# A minibinder for a Peribacillus DUF421 protein

The target was a DUF421 domain-containing protein from Peribacillus, possibly just one domain of it.

Target sequence: MKKLLKGHSSLIIRNGELDIKQMKKNHLEIEQVRTMLRKQGVFILREVRDLYLEPGGDISVKLHSKAGSVTPDMLDLNPRDEAPSTLVIEEGQIKEEELRSVKKSKEWLLEGLQKRNYKKIEDILYGEWSETDGFYIQPYPKENSHIHQKT

Starting binder, 76 residues: SDEDLLANLTETDRQRLALYGQQAPLAAARYEEKKKKEGKPDKKIEKALGLVEEALKRGDKYAPDKLLAKIFIRLD

Here is the predicted structure of the unmutated complex.
Amino acid sequence: MKKLLKGHSSLIIRNGELDIKQMKKNHLEIEQVRTMLRKQGVFILREVRDLYLEPGGDISVKLHSKAGSVTPDMLDLNPRDEAPSTLVIEEGQIKEEELRSVKKSKEWLLEGLQKRNYKKIEDILYGEWSETDGFYIQPYPKENSHIHQKT
Amino acid sequence: SDEDLLANLTETDRQRLALYGQQAPLAAARYEEKKKKEGKPDKKIEKALGLVEEALKRGDKYAPDKLLAKIFIRLD
Repeated sequence: MKKLLKGHSSLIIRNGELDIKQMKKNHLEIEQVRTMLRKQGVFILREVRDLYLEPGGDISVKLHSKAGSVTPDMLDLNPRDEAPSTLVIEEGQIKEEELRSVKKSKEWLLEGLQKRNYKKIEDILYGEWSETDGFYIQPYPKENSHIHQKT
Repeated sequence: SDEDLLANLTETDRQRLALYGQQAPLAAARYEEKKKKEGKPDKKIEKALGLVEEALKRGDKYAPDKLLAKIFIRLD
């Protein structure tokens, strides 16, 4: 009876990836997604497995399971709380004001990405950074063949 | 075929897994250079590299991303 109505949620993040088409359909910007997540206490997009936009504008969040997580004591020389992430790349563009707010330069960003084999800023849909977790990068899907041919 | 193996992943998922497959040997090479220079192993990095390999075998894109990020921070 109500089964046909359950298809009204929009899956904005699926298996850790922002869905560009669903974001455009729902008129969502990346910074709005980050804001909605922060209101739910999630300050790091990397932690999000699935994000549903419910019919009333609320969100439902599923985080990655602990089974897929690194234990903190394996890599922590200095134990600390996870820091909120900073948006440093949005839709192929460097977020220069956000870099300035964390006292980092454009050159630092480009060097850091290159050291970790991230190739071109223009191919990146989403990039976040924190001191505790480093970079988290989502490239554009290969459906944009012009961007894909750069590899 | 490779297309059949990737049928269950989005294009971005495939790109991420490929990137981790490139980053894992890069991290291992940097670790070996650091180990040779400092003259001692780092058990945390060695265990994390093993966990990356295991996670890649099962197609887990979250664990390799997080593990590699932490490894690179520790190598820096």

The site spanned target strand residues Asp133 to Pro139, helical Arg46 and Arg116, and loop residues such as Glu17. All structures and binding outcomes here were computed predictions, never measurements. Each trial made two substitutions in the parent, the best binder so far.

## The target's strands and neighboring loops

Trial 1 made R58E+A69K. Binder Arg58 had no steady contact, while Ala69 grazed target Arg46, Asp133 and Phe135. The variant was predicted to bind much worse, and had no reliable pose. Lysine may have crowded alanine's small space, though the charge reversal at 58 could also have mattered.

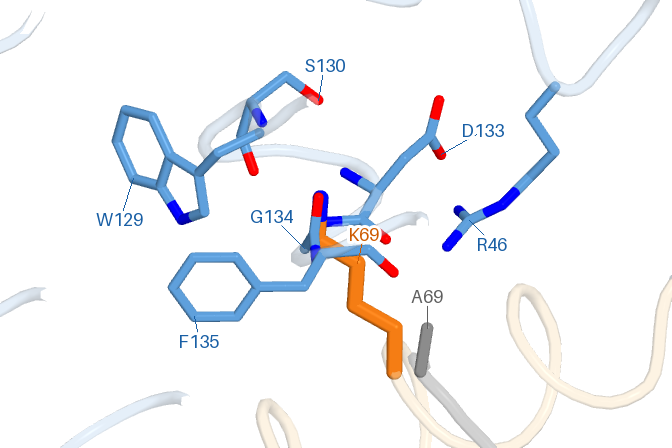
A69K (old side chain gray, new orange) overlaid on the parent's pose near target Arg46, Asp133 and Phe135 (blue). Throughout, dashed lines are the polar contacts of just the one model drawn; only those that persist from model to model count as bonds in the text.

Trial 2 tested Q15L+A69I. Binder Gln15 brushed target Pro139 through Lys142, and Ala69 lay beside Phe135. Modelled binding was far weaker than the parent's, with uncertain placement. Two different large residues at 69 had now accompanied losses, suggesting limited room.

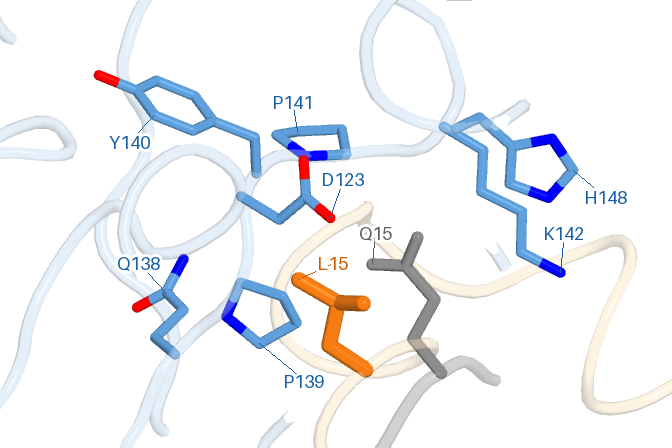
Q15L overlaid on the parent's pose near target Pro139 through Lys142.

Trial 3 introduced E11R+D65L. Binder Glu11 hardly reached target Glu143, whereas Asp65 formed a salt bridge with target Arg46 and packed against Tyr136. The swap left a much weaker predicted binder with no dependable pose. Leucine could not pair with arginine, a likely cost.

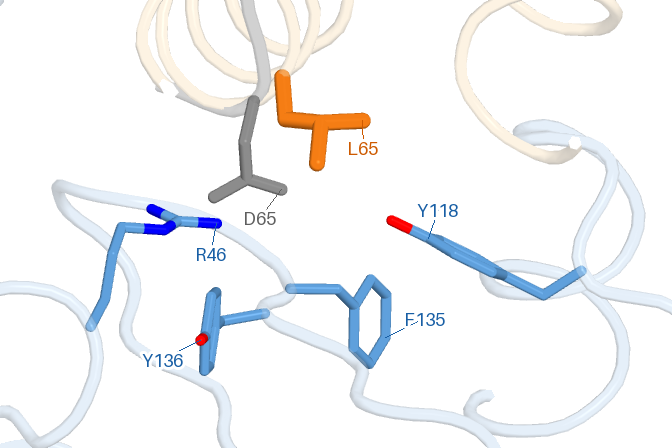
D65L overlaid on the parent's pose beside target Arg46 and Tyr136.

Trial 4 made T12I+Y62R. Binder Thr12 rested against target Glu17, and Tyr62 against His64 and Ser69. Compared with the parent, this produced looser predicted binding and an unsettled pose. Arginine may have replaced the ring's packing poorly, with its charge near target Arg46.

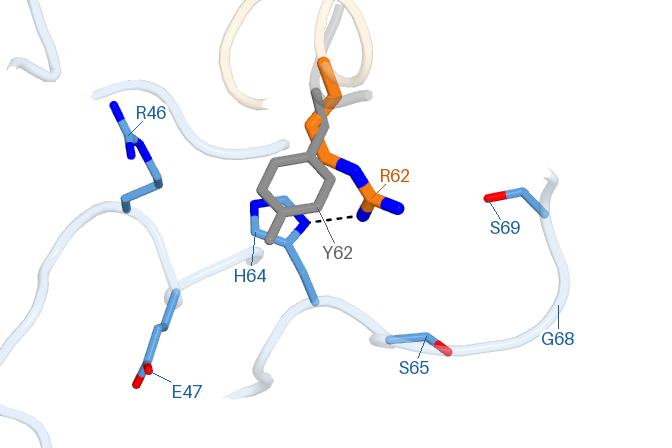
Y62R with target Arg46, His64 and Ser69.

## From target Glu17 to Arg116

Trial 5 tested R16S+K47R. Binder Arg16 salt-bridged target Glu17 and hydrogen-bonded to Tyr136 and the Ile137 backbone; Lys47 had no steady partner. The variant was predicted to bind about the same, so the parent stayed. Ser16 hydrogen-bonded to Glu17, and Arg47 grazed target Met74. Arg16's network seemed dispensable, perhaps offset by new contacts such as binder Gln15's bond to the target Lys142 backbone.

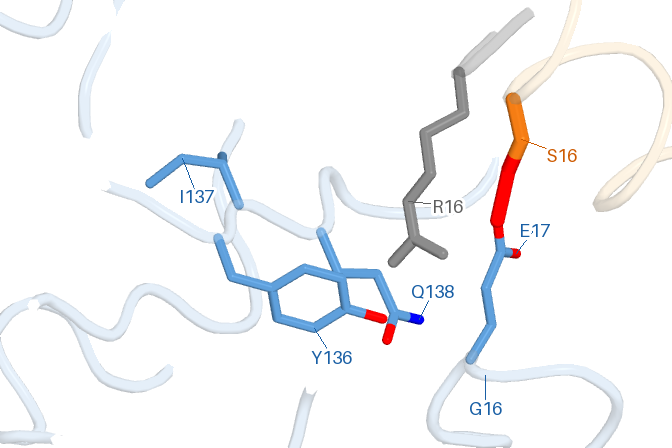
R16S with target Glu17, Tyr136 and Ile137.

Trial 6 introduced L26H+K44R. Binder Leu26 packed against target Asn117, and Lys44 hydrogen-bonded to the target Asp76 backbone. This binder was expected to bind far more weakly, and could not be placed reliably. Since arginine kept lysine's charge, the more polar residue at 26 was a plausible cause.

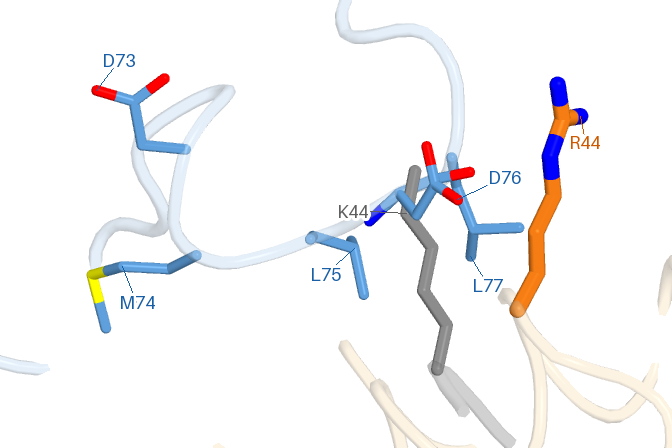
K44R beside target Met74, Leu75 and Asp76.

Trial 7 made Q15I+D76E. Binder Gln15 skimmed the target loop around Pro141, and the binder's Asp76 salt-bridged target Arg116. These substitutions left a much weaker predicted binder, without a clear pose. Position 15 may have needed glutamine's polar tip, or glutamate's extra length may have misplaced the charge.

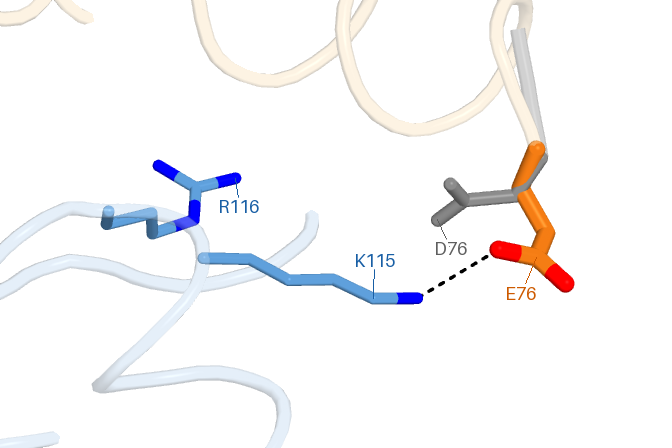
D76E near target Lys115 and Arg116.

Trial 8 tested L26E+K66N. Binder Leu26 lay against target Asn117, while Lys66 lightly touched target Val70 and Glu82. The pair produced far looser computed binding and no trustworthy pose. Position 26 had again turned polar, although losing a positive charge near Glu82 could also have hurt.

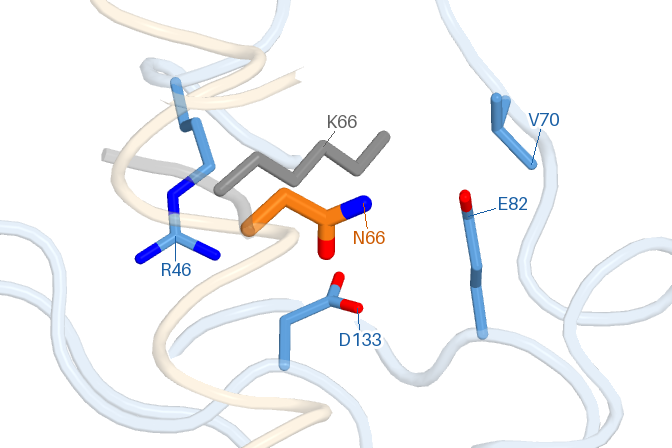
K66N with target Arg46, Val70 and Glu82.

Trial 9 introduced L26I+F72D. Binder Leu26 packed against target Asn117, and Phe72 against Arg116. The variant was predicted to bind much better and became the parent. Ile26 preserved the packing, while Asp72 both touched and salt-bridged Arg116. Binder Gln23 gained hydrogen bonds to target Arg116 and Tyr118, and Gln15 to the Lys142 backbone; Lys44 lost its bond. An acid probably suited this basic patch, though neither substitution was tested alone.

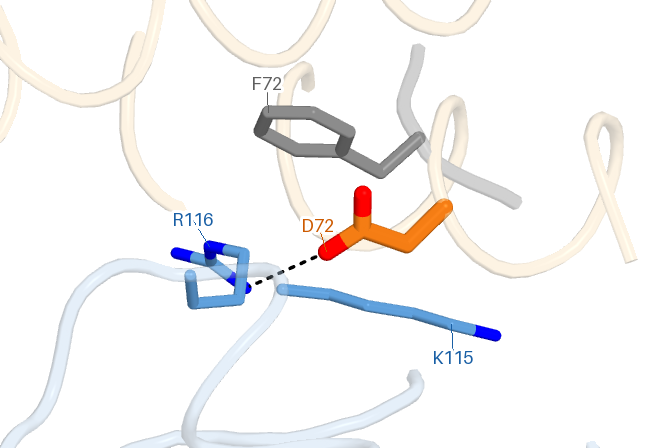
F72D beside target Lys115 and Arg116.

## Around target His64 and Lys115

Trial 10 made Y62A+L68Q. In the new parent, binder Tyr62 hydrogen-bonded to target Glu47 and packed against His64; Leu68 grazed target Arg116. Modelled binding was far weaker, and placement uncertain. Alanine could supply neither ring nor hydroxyl, while glutamine may have disturbed the binder's own packing.

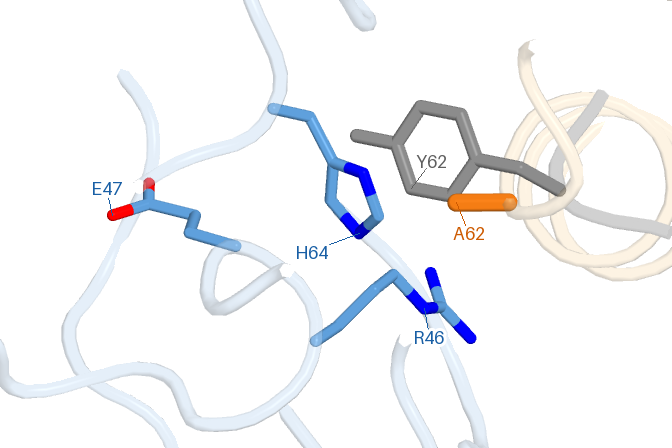
Y62A with target Arg46, Glu47 and His64.

Trial 11 tested Q15Y+R30E. Binder Gln15 touched target Lys142 and bonded to its backbone, while Arg30 sat near the like-charged target Lys115. The swap left a much weaker predicted binder with no convincing pose. Reversing that charge should have eased repulsion, so tyrosine's bulk at 15, or some unseen role of Arg30, may have dominated.

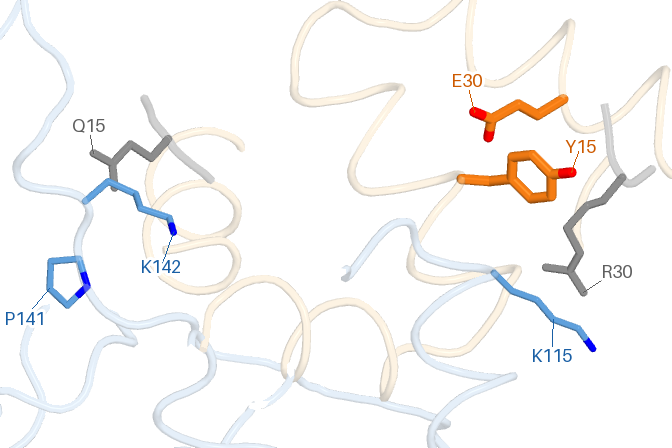
Q15Y+R30E overlaid on the parent's pose near target Lys115, Pro141 and Lys142.

Trial 12 introduced R30W+D65W. Binder Arg30 neighbored target Lys115, and Asp65 paired with target Arg46. The two tryptophans produced far looser predicted binding and an unreliable pose. Like leucine earlier, tryptophan at 65 removed the charge facing Arg46, a probable contributor.

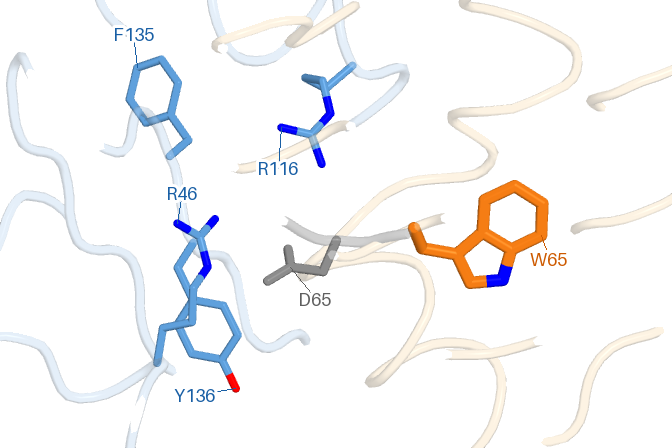
D65W overlaid on the parent's pose beside target Arg46, Phe135 and Tyr136.

Trial 13 made R30I+D76T. Binder Arg30 lay near target Lys115, which the binder's Asp76 salt-bridged in this parent. The variant was predicted to bind much worse, with no settled pose. Threonine could not keep that bridge, but every Arg30 replacement had also accompanied a loss, which its contacts did not explain.

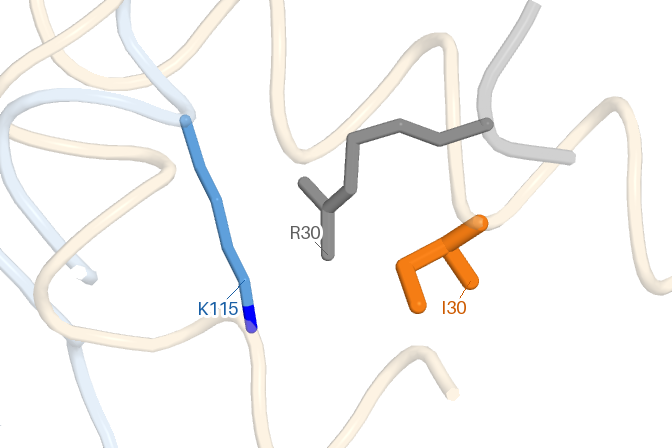
R30I overlaid on the parent's pose near target Lys115.

## Along the binder's helices

Trial 14 tested D13E+Q23E. Binder Asp13 brushed target Asn15; Gln23 hydrogen-bonded to target Tyr118 and to Arg116's side chain and backbone. This binder was expected to bind far more weakly, and its pose was doubtful. Glutamate, unlike glutamine, could not donate a hydrogen bond to a backbone carbonyl, which may have outweighed its attraction to arginine.

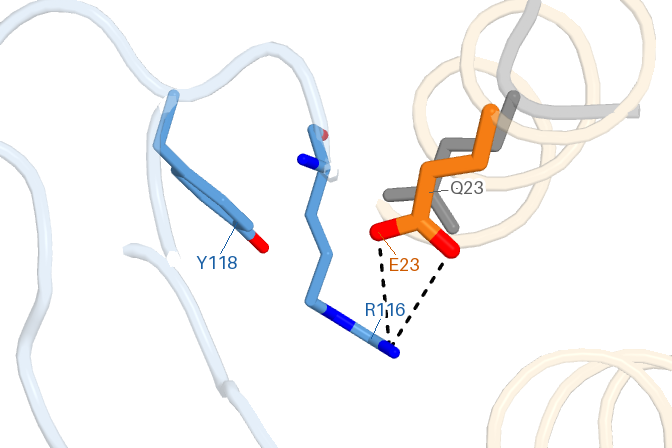
Q23E with target Arg116 and Tyr118.

Trial 15 introduced A48N+Y62T. Binder Ala48 skimmed target Leu75 and Leu77, while Tyr62 engaged Glu47 and His64. The substitutions left a much weaker predicted binder that lacked a dependable pose. Threonine's hydroxyl probably fell short of Glu47, and asparagine may have suited the leucines poorly.

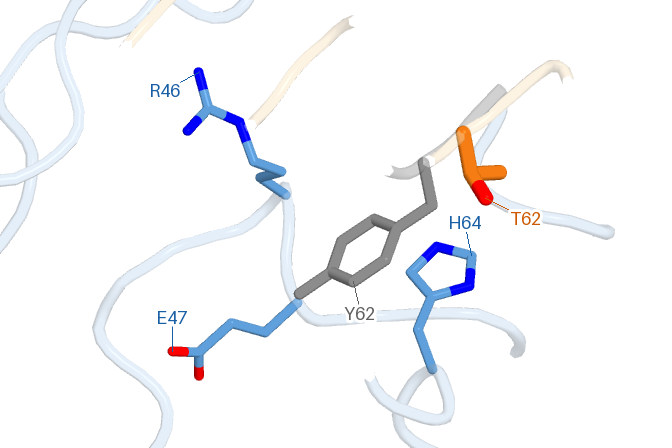
Y62T with target Arg46, Glu47 and His64.

Trial 16 made P64A+I73M. Binder Pro64 had no steady contact, and Ile73 packed against target Thr132, Asp133 and Gly134. The pair produced far tighter predicted binding and was kept. Ala64 likewise made no lasting contact, and Met73 touched the same three residues. Binder Asp13 gained a salt bridge to target Arg14 and a hydrogen bond to Asn15, and Leu19 reached target Pro139. Binder Arg16 lost its bonds to Tyr136 and Ile137, and Gln23 its bond to Arg116's side chain. Removing proline may have steadied helix 4, or flexible methionine may have fitted better.

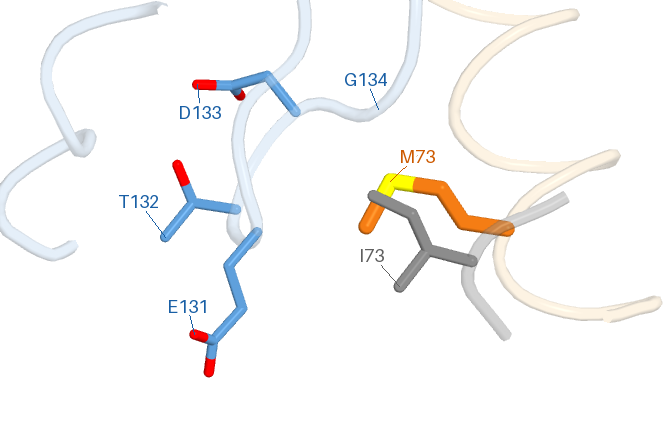
I73M against target Thr132, Asp133 and Gly134.

## What the target wants

The best design carried L26I+F72D+P64A+I73M and was predicted to bind far better than the start, with a confidently modelled interface.

Final sequence: SDEDLLANLTETDRQRLALYGQQAPIAAARYEEKKKKEGKPDKKIEKALGLVEEALKRGDKYAADKLLAKIDMRLD

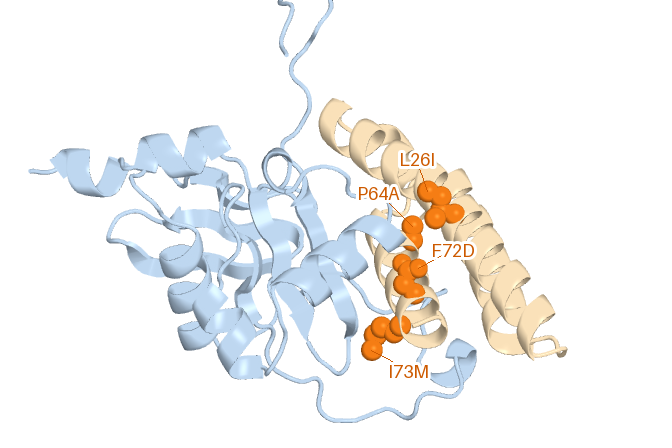
The final complex, with the target pale blue, the binder pale orange and changed side chains as orange spheres.

The predictions favored binder aspartates facing the target's basic residues: 65 at Arg46, 72 and 76 at Arg116, and 13 at Arg14. Binder lysines complemented target acids, with 61 at Glu17, 66 at Glu47 and Glu82, and 70 at Asp133. The models also favored glutamines at binder positions 15 and 23 for backbone hydrogen bonds, tyrosine at 62, an aliphatic residue at 26, and methionine at 73 together with alanine at 64.

They argued against bulk at binder position 69, hydrophobic residues at 15 or 65, polar ones at 26, and replacing Tyr62, Arg30 or the binder's Asp76. Because substitutions always came in pairs, each preference remained an inference.